# Fitting a nanobody to a Nif11-type protein

The target was a Nif11-type protein from the Cyanophyceae, or cyanobacteria, possibly one domain of a longer chain.

Target sequence: MTELATQIPTSTVISMLLAINEENYSEFKKLELEFAENYGLETWEDVFNFRVMPALSKANTQWLLIQKCSKGYTVKEMA

Starting nanobody: QVQLVESGGGMVQPGGSLRLSCAASGFTVSGYLMSWVRRAPGKGPEWVSYIVPYNGLALYADSVKGRFTISRDNAKNTLYLQMNSLKPEDTALYYCARIRMADMTADYWGQGTQVTVSS

Co-folded model of the target and the binder:
């Protein structure tokens, strides 16, 4: 019920794609955080994997992941 | 239910090779950001490699670049790590993990497979 009541505007996805294409990580992070705040992390993960990522060129994909990986991450439940 | 099961570890001399496997169930491995993470004795977790959903672009930590190769077999729903030119510092418990891209955290991993490289 809750997920069916939520629709993701195409304009939101386009704004993310524009930020990535311009290599503007600050703007992308702003949009990501706003999306997660408004729709939750699970919805963001679906939109990212199934709408944003497939629309990226290989060059934009590589750039984005390098930005995300250079921030590092912690595997919290392994310890 | 999501499950990841690592295998293929063992003991090997420096310069040797091993191939690790990660059998996934409960989700389609090609649709998620997947990673190999290792934990050496007395150290915290260190990510080793990951593979991008769908197009399969791979990234590597500098310490393994040129020696390790991540791949997947979508028909078997299985992730692999080919490890060549192994060094004693590669000794660790190796996990495969599914990465949540919003915050780059692992939300699922297996119990790991031990790799021991000793002279």
């Amino acid at each position: 019920m809750t997920e069916l009541a939520t629709q993701i505007p195409t304009s939101t996805v386009i704004s993310m794609l524009l930020a990535i294409n311009e290599e503007n990580y600050s703007e992308f992070k702003k949009l990501e955080l706003e999306f997660a705040e408004n729709y939750g992390l699970e919805t963001w993960e679906d939109v990212f994997n199934f709408r944003v990522m497939p629309a990226l060129s290989k060059a934009n994909t590589q750039w984005l992941l390098i930005q995300k990986c250079s921030k590092g991450y912690t595997v919290k439940e392994m310890a | 239910q999501v499950q990841l099961v690592e295998s293929g570890g063992g003991m090997v001399q420096p310069g040797g090779s091993l191939r690790l496997s990660c059998a996934a169930s409960g989700f389609t491995v090609s649709g998620y950001l997947m990673s190999w993470v290792r934990r050496a004795p007395g150290k915290g977790p260190e990510w080793v490699s990951y593979i991008v959903p769908y197009n399969g672009l791979a990234l590597y930590a500098d310490s393994v670049k040129g020696r390790f190769t991540i791949s997947r077999d979508n028909a078997k729903n299985t992730l692999y790590l080919q490890m060549n030119s192994l060094k004693p510092e590669d000794t660790a418990l190796y996990y495969c993990a599914r990465i949540r891209m919003a915050d780059m955290t692992a939300d699922y991993w297996g119990q790991g497979t031990q790799v021991t490289v000793s002279s």

The site lay mainly on the target's helices, where hydrophobic residues such as Phe48, Phe50, Met53 and Leu65 mixed with polar ones such as Glu45, Thr61 and Lys68. It also included a short loop at Leu56 and Ser57 and the tail from Tyr73 to Ala79.

All structures and binding outcomes here were computed, not measured. Each design was made from and compared with the baseline, the best design up to that point. The first baseline was the starting nanobody, which the model could not place confidently on the target. All mutations were in the binder.

## 1. p.Leu59Tyr and p.Thr105Tyr

Tyrosines replaced Leu59 in CDR2 and Thr105 in CDR3, the second and third binding loops. Neither old residue had assignable contacts. The design ranked lower than the baseline and was dropped. Its position on the target was also uncertain, so contacts could not explain the result.

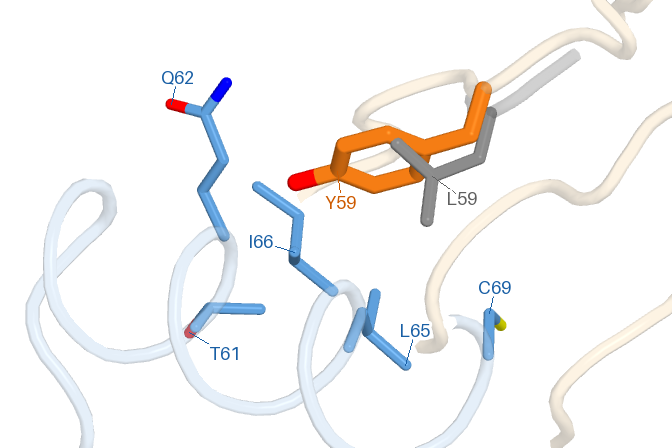
Binder p.Leu59Tyr, with the old side chain gray, the new one orange, and target Leu65, Ile66 and Cys69 blue. Throughout, dashed lines are the polar contacts of just the one model drawn; only those that persist from model to model count as bonds in the text.

## 2. p.Pro53Gly

Pro53 in CDR2, whose partners were unknown, became glycine. This design scored above the baseline and replaced it. The nanobody now had a defined placement, although Gly53 made no consistent target contact. Proline restricts the backbone and glycine frees it, so the mutation may have let neighboring residues settle against the target.

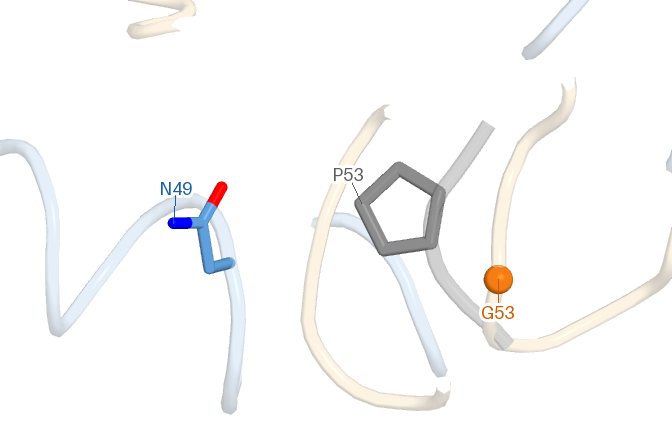
Binder p.Pro53Gly, shown with target Asn49.

## 3. p.Val52Asn

Val52 in CDR2 rested against target Met53 and Thr61 and was changed to asparagine. The design ranked worse, and valine stayed. The model could no longer place the nanobody reliably. An amide gives up hydrogen bonds to water when buried, and this largely nonpolar spot probably offered little in return.

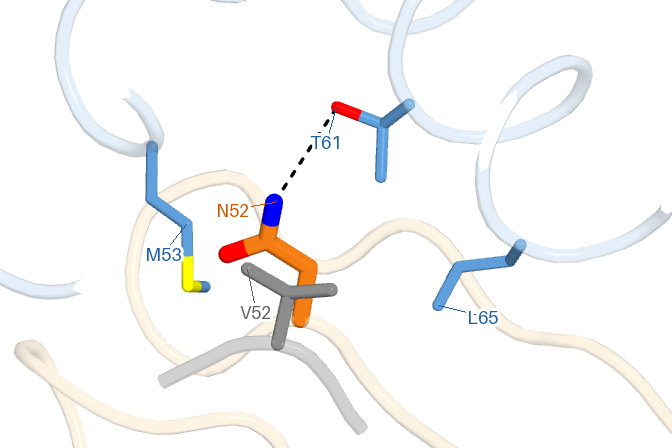
Binder p.Val52Asn beside target Met53, Thr61 and Leu65.

## 4. p.Tyr32Glu and p.Asn55Gln

Tyr32 in CDR1, which touched target Phe50, became glutamate, while Asn55 in CDR2, which touched target Lys58, became glutamine. The pair was inferior by the score and was discarded. No dependable binding geometry emerged. Trading an aromatic ring for a charge beside phenylalanine was a plausible cause, but the mutations were not tested separately.

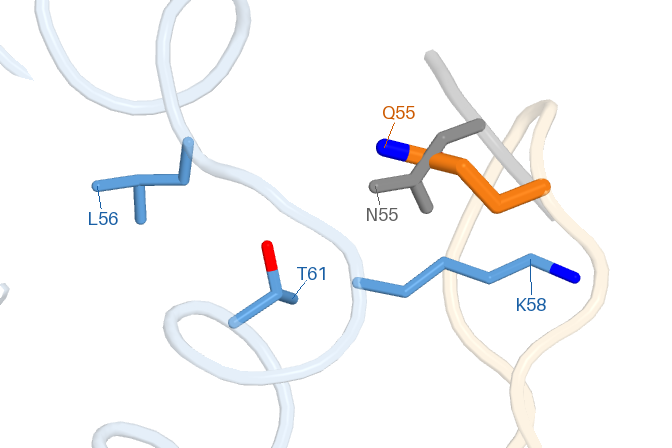
Binder p.Asn55Gln with target Leu56, Lys58 and Thr61.

## 5. p.Tyr54His and p.Leu57Ala

Two CDR2 side chains shrank: Tyr54, which lay on target Pro54, and Leu57, which met target Thr61 and Gln62. The design ranked higher and became the baseline.

His54 kept the proline contact and hydrogen-bonded to the backbone of target Met53 and Pro54, while Ala57 still touched target Thr61. Nearby, binder Asn55 gained a hydrogen bond to target Thr61, the binder's Ala58 backbone gained one to target Gln62, and binder Leu59 reached target Cys69. Together, the smaller residues may have let the loop sit closer.

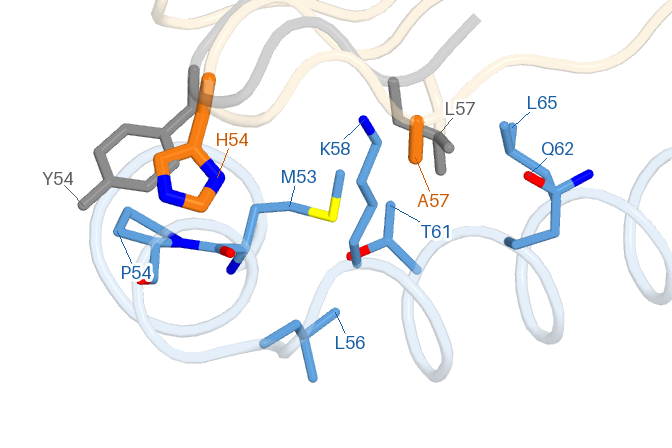
Binder p.Leu57Ala and p.Tyr54His with target Met53, Pro54, Thr61 and Gln62.

## 6. p.Ala106Pro

Proline replaced Ala106 in CDR3, which only grazed target Glu77. By the model, this design was more likely to bind, and it was carried forward. Pro106 lay against target Met78, although binder Met101 lost contact with target Leu65, and binder Trp109 with target Glu77. The ring probably gave the methionine a nonpolar partner and may also have stiffened CDR3.

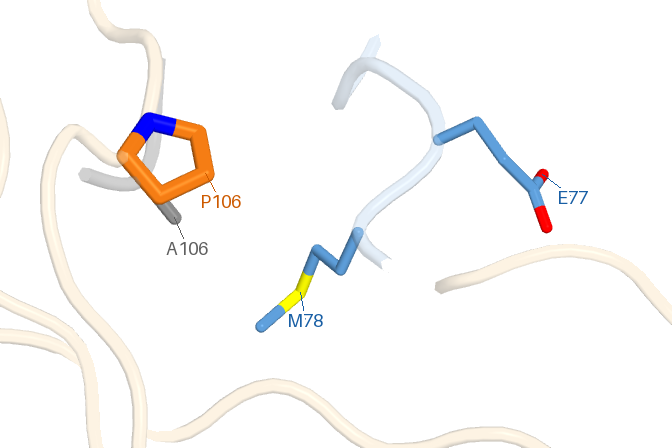
Binder p.Ala106Pro beside target Glu77 and Met78.

## 7. p.Gly31Glu and p.His54Tyr

Gly31 in CDR1, which brushed target Asn49, Phe50 and Met53, became glutamate. His54, on target Pro54, reverted to tyrosine. The design scored far below the baseline and was set aside.

Glu31 touched target Phe50 and Tyr54 kept the proline contact. Binder Met101 and Pro106 even added contacts with target Leu65 and Val75, respectively, so the contacts did not explain the fall. A charge beside phenylalanine or the larger ring in CDR2 could have contributed.

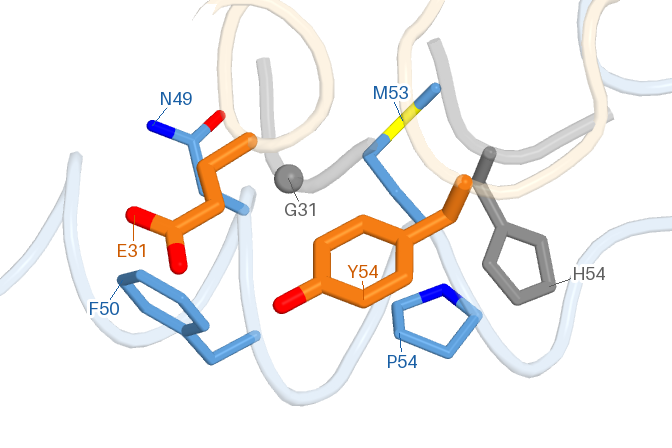
Binder p.His54Tyr and p.Gly31Glu with target Asn49, Phe50, Met53 and Pro54.

## 8. p.Val52Asn

Asparagine again replaced Val52, which by now touched target Leu65 as well as Met53 and Thr61. The design ranked far worse, and the baseline stood. As in design 3, the nanobody's placement became uncertain, strengthening the inference that an amide suited this patch poorly.

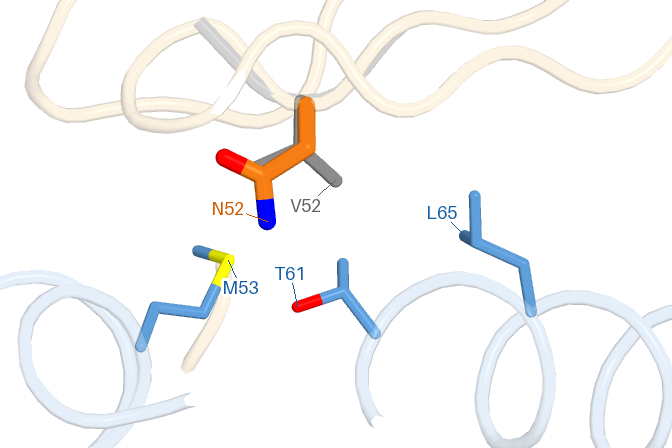
Binder p.Val52Asn, laid onto the earlier design's pose, with target Met53, Thr61 and Leu65.

## 9. p.Met101Ile and p.Thr105Glu

Both mutations fell in CDR3. Met101 touched target Phe48, Leu64 and Lys68, and its backbone hydrogen-bonded to target Glu45 and Lys68. Thr105 leaned on target Lys76. The design was superior by the score, and both mutations were kept.

Ile101 preserved the backbone bonds and exchanged target Leu64 for Trp44. Glu105 lay along target Val75 and Lys76, hydrogen-bonding to the latter's backbone, and binder Pro45 reached target Met78. A branched side chain against the aromatic rings, a better hold on the tail, or both may have helped.

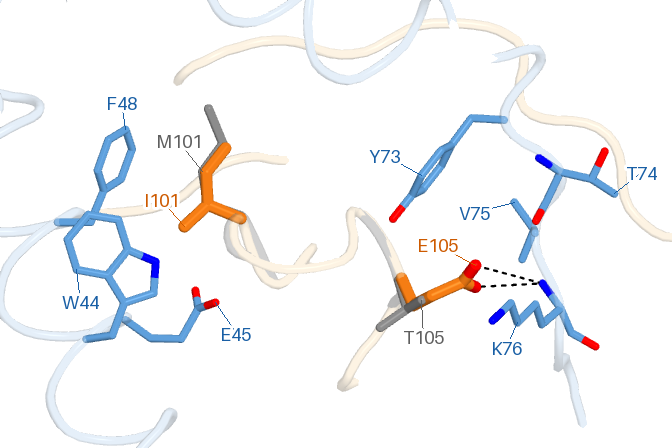
Binder p.Met101Ile and p.Thr105Glu with target Trp44, Phe48, Val75 and Lys76.

## 10. p.Gly31Asn and p.Val52Ala

Gly31, in faint contact with target Asn49 and Phe50, became asparagine. Val52, against target Met53, Thr61 and Leu65, became alanine. This design ranked better and took over as the baseline.

Asn31 rested on target Phe50, while Ala52 only skimmed target Met53 and Thr61. Binder Leu33 gained target Phe48 and Met53 as partners, and binder Asn55 hydrogen-bonded to the backbone of target Leu56. Adding bulk in one loop and removing it in the other may have improved the fit of their neighbors.

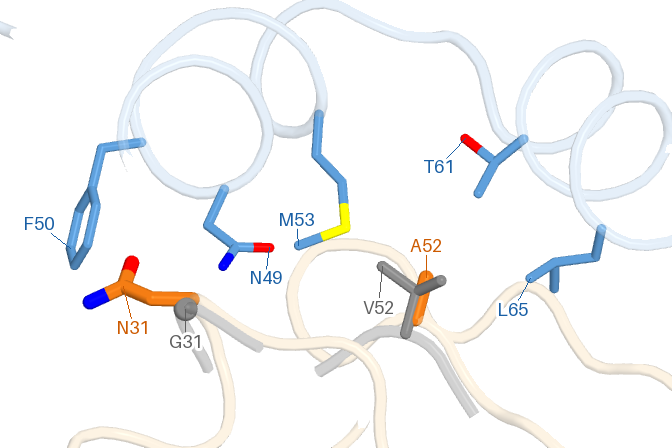
Binder p.Val52Ala and p.Gly31Asn with target Phe50, Met53, Thr61 and Leu65.

## 11. p.Tyr50Phe and p.Asn55Glu

Tyr50 in CDR2, touching target Cys69, lost its hydroxyl. Glutamate replaced Asn55, which touched target Lys58 and hydrogen-bonded to target Thr61 and the Leu56 backbone. The design ranked about level with the baseline and was not adopted.

Binder Phe50 and Ala52 both reached target Leu65, and Glu55 traded the old hydrogen bonds for bonding to the target's Lys58 backbone. Binder Leu33 lost target Phe48 and Met53. Gains and losses apparently balanced.

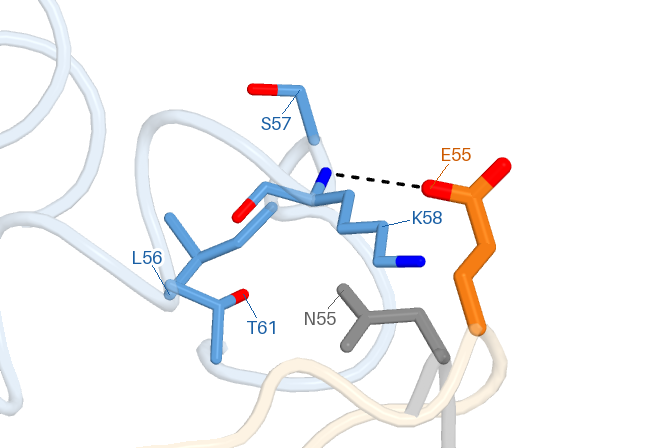
Binder p.Asn55Glu with target Leu56, Ser57, Lys58 and Thr61.

## 12. p.Leu59Tyr and p.Pro106Arg

Leu59, against target Leu65, Ile66 and Cys69, became tyrosine. Pro106, against target Val75 and Met78, became arginine. The model judged this design far less likely to bind, and it was dropped.

The nanobody shifted, leaving Tyr59 on target Asn49 and Arg106 without a steady partner. Binder Tyr32 and Leu33 lost contacts, while binder Tyr50 and Ala102 reached target Leu65 and Glu32, respectively. Larger, more polar side chains probably disrupted one or both hydrophobic patches.

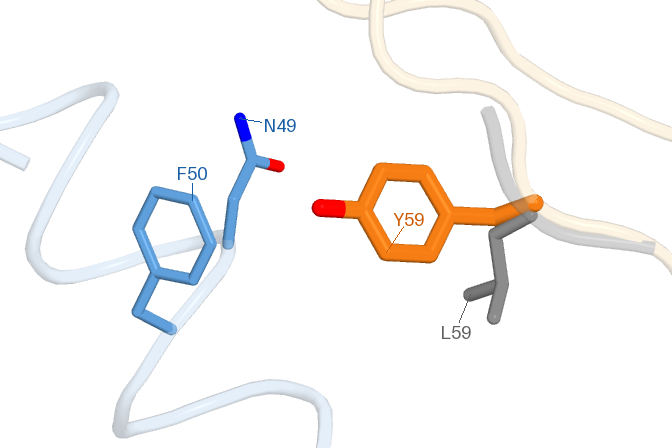
Binder p.Leu59Tyr with target Asn49 and Phe50, the old binder laid onto the new pose.

## 13. p.Asn31Thr

Threonine replaced Asn31, which rested on target Phe50. The design scored about the same, so asparagine remained. Thr31 touched target Asn49 and Phe50, and binder Trp47 gained target Val75, but binder Tyr32 and Leu33 lost target Phe50 and Phe48, respectively. Either small, neutral side chain seemed adequate here.

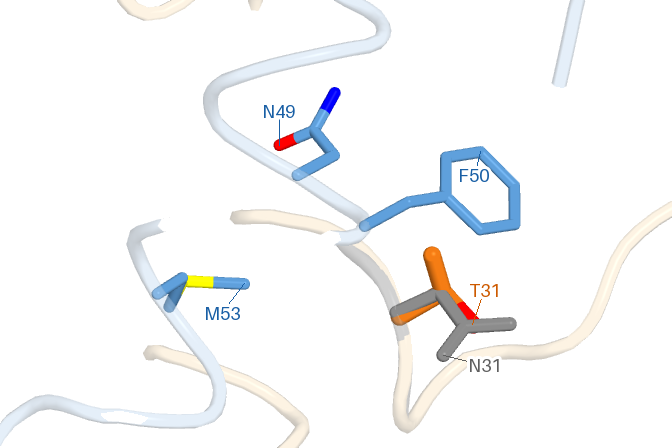
Binder p.Asn31Thr beside target Asn49, Phe50 and Met53.

## 14. p.Ala102Asn and p.Met104Trp

Two CDR3 residues grew. Ala102 hydrogen-bonded through its backbone to target Glu45 and Lys68. Met104 touched target Lys68 and Tyr73, with its backbone bonded to the latter. The design ranked far lower and was discarded.

Asn102 touched target Leu41 and bonded to target Glu45, and Trp104 added target Leu65. However, these positions lost their backbone bonds to target Lys68 and Tyr73, and binder Trp47 left that tyrosine. The extra bulk may have pushed CDR3 out of alignment.

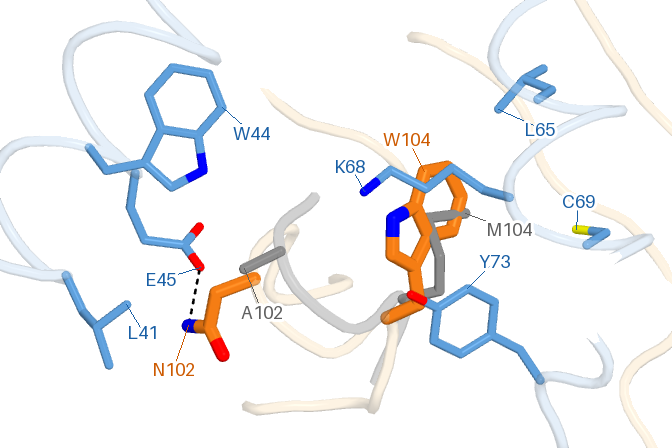
Binder p.Ala102Asn and p.Met104Trp with target Leu41, Glu45, Lys68 and Tyr73.

## 15. p.Asn31Gly and p.Ile101Met

Asn31, on target Phe50, and Ile101, on target Trp44, Phe48 and Lys68, reverted to the starting residues. The design scored below the baseline, which was retained. Gly31 scarcely reached the target, Met101 lacked the tryptophan contact, and binder Leu33 lost target Phe48 and Met53. Poorer coverage of the aromatic surface was the likely cost, though each mutation's share was unknown.

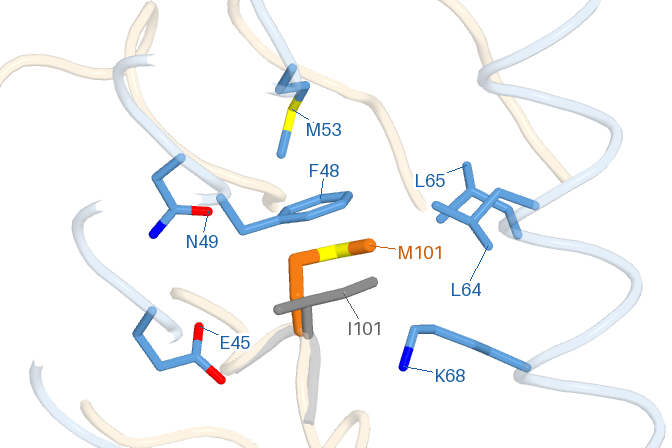
Binder p.Ile101Met with target Glu45, Phe48, Leu64 and Lys68.

## 16. p.Asn31His and p.Ala102Ser

Histidine replaced Asn31 at target Phe50, and serine replaced Ala102, whose backbone bonded to target Glu45 and Lys68. The ranking was essentially unchanged, and neither mutation was kept. His31 maintained the phenylalanine contact. Ser102 lost the lysine bond but added a side-chain hydrogen bond to target Glu45, perhaps an even exchange.

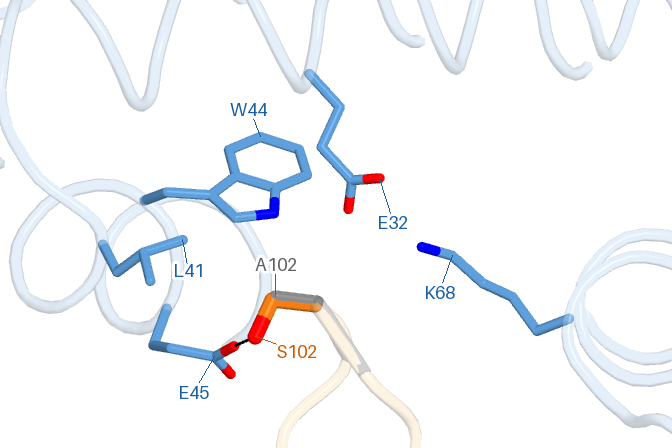
Binder p.Ala102Ser with target Leu41, Trp44, Glu45 and Lys68.

## 17. p.Asn55Gln and p.Met104Gln

Glutamines replaced Asn55, which engaged target Leu56, Lys58 and Thr61, and Met104, which engaged target Lys68 and Tyr73. The design was comparable by the score, and the baseline stayed.

Gln55 touched target Lys58 and bonded to its backbone, while Gln104 kept only target Lys68. Binder Ala52 gained target Leu65, but binder Leu33 lost target Phe48 and Met53, and binder Ala102 lost its lysine bond. The contacts did not explain why these losses cost so little.

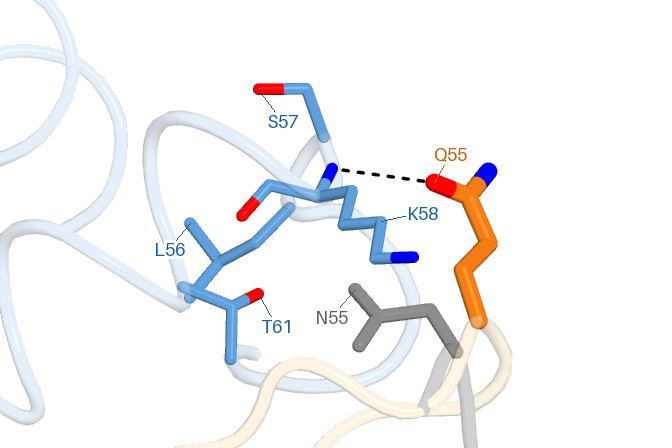
Binder p.Asn55Gln with target Leu56, Ser57, Lys58 and Thr61.

## What the predictions favored

Design 10 was the best overall, ranking far above the start with a confidently predicted interface. It carried p.Gly31Asn, p.Val52Ala, p.Pro53Gly, p.Tyr54His, p.Leu57Ala, p.Met101Ile, p.Thr105Glu and p.Ala106Pro.

Final nanobody: QVQLVESGGGMVQPGGSLRLSCAASGFTVSNYLMSWVRRAPGKGPEWVSYIAGHNGAALYADSVKGRFTISRDNAKNTLYLQMNSLKPEDTALYYCARIRIADMEPDYWGQGTQVTVSS

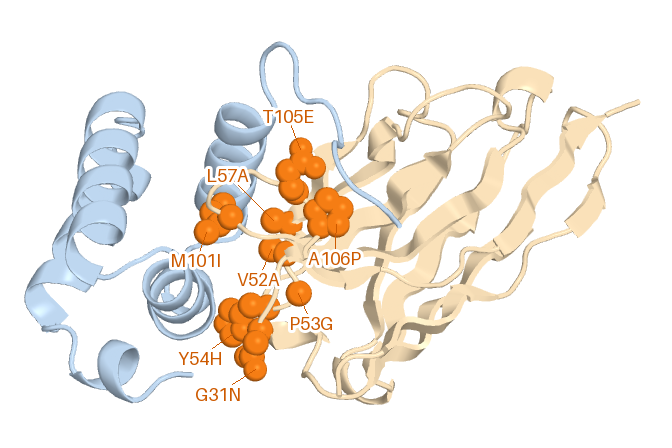
The final complex, with the target pale blue, the binder pale orange and side chains differing from the start as orange spheres.

On the target's helices, the predictions favored nonpolar coverage: binder Ile101 on target Trp44 and Phe48, binder Tyr32 and Leu33 around target Phe50 and Met53, and binder Leu59 on target Leu65, Ile66 and Cys69. Binder position 31 accepted several neutral polar side chains. CDR2 fared best when compact, with Gly53, alanines at 52 and 57, and hydrogen bonds from His54 and the more tolerant position 55.

In CDR3, the favored arrangement used backbone hydrogen bonds from positions 101, 102 and 104 to target Glu45, Lys68 and Tyr73. Binder Glu105 and Pro106 held the target's tail, along with framework residues Val37, Pro45, Trp47, Tyr95 and Trp109. Only Gly53 and Pro106 improved the ranking as single mutations, and the other gains came in pairs.

The predictions argued most clearly against asparagine at binder position 52. On the weaker evidence of paired mutations, they also disfavored glutamate at 31 or 32, tyrosine at 59, arginine at 106, and added bulk at 102 and 104 together.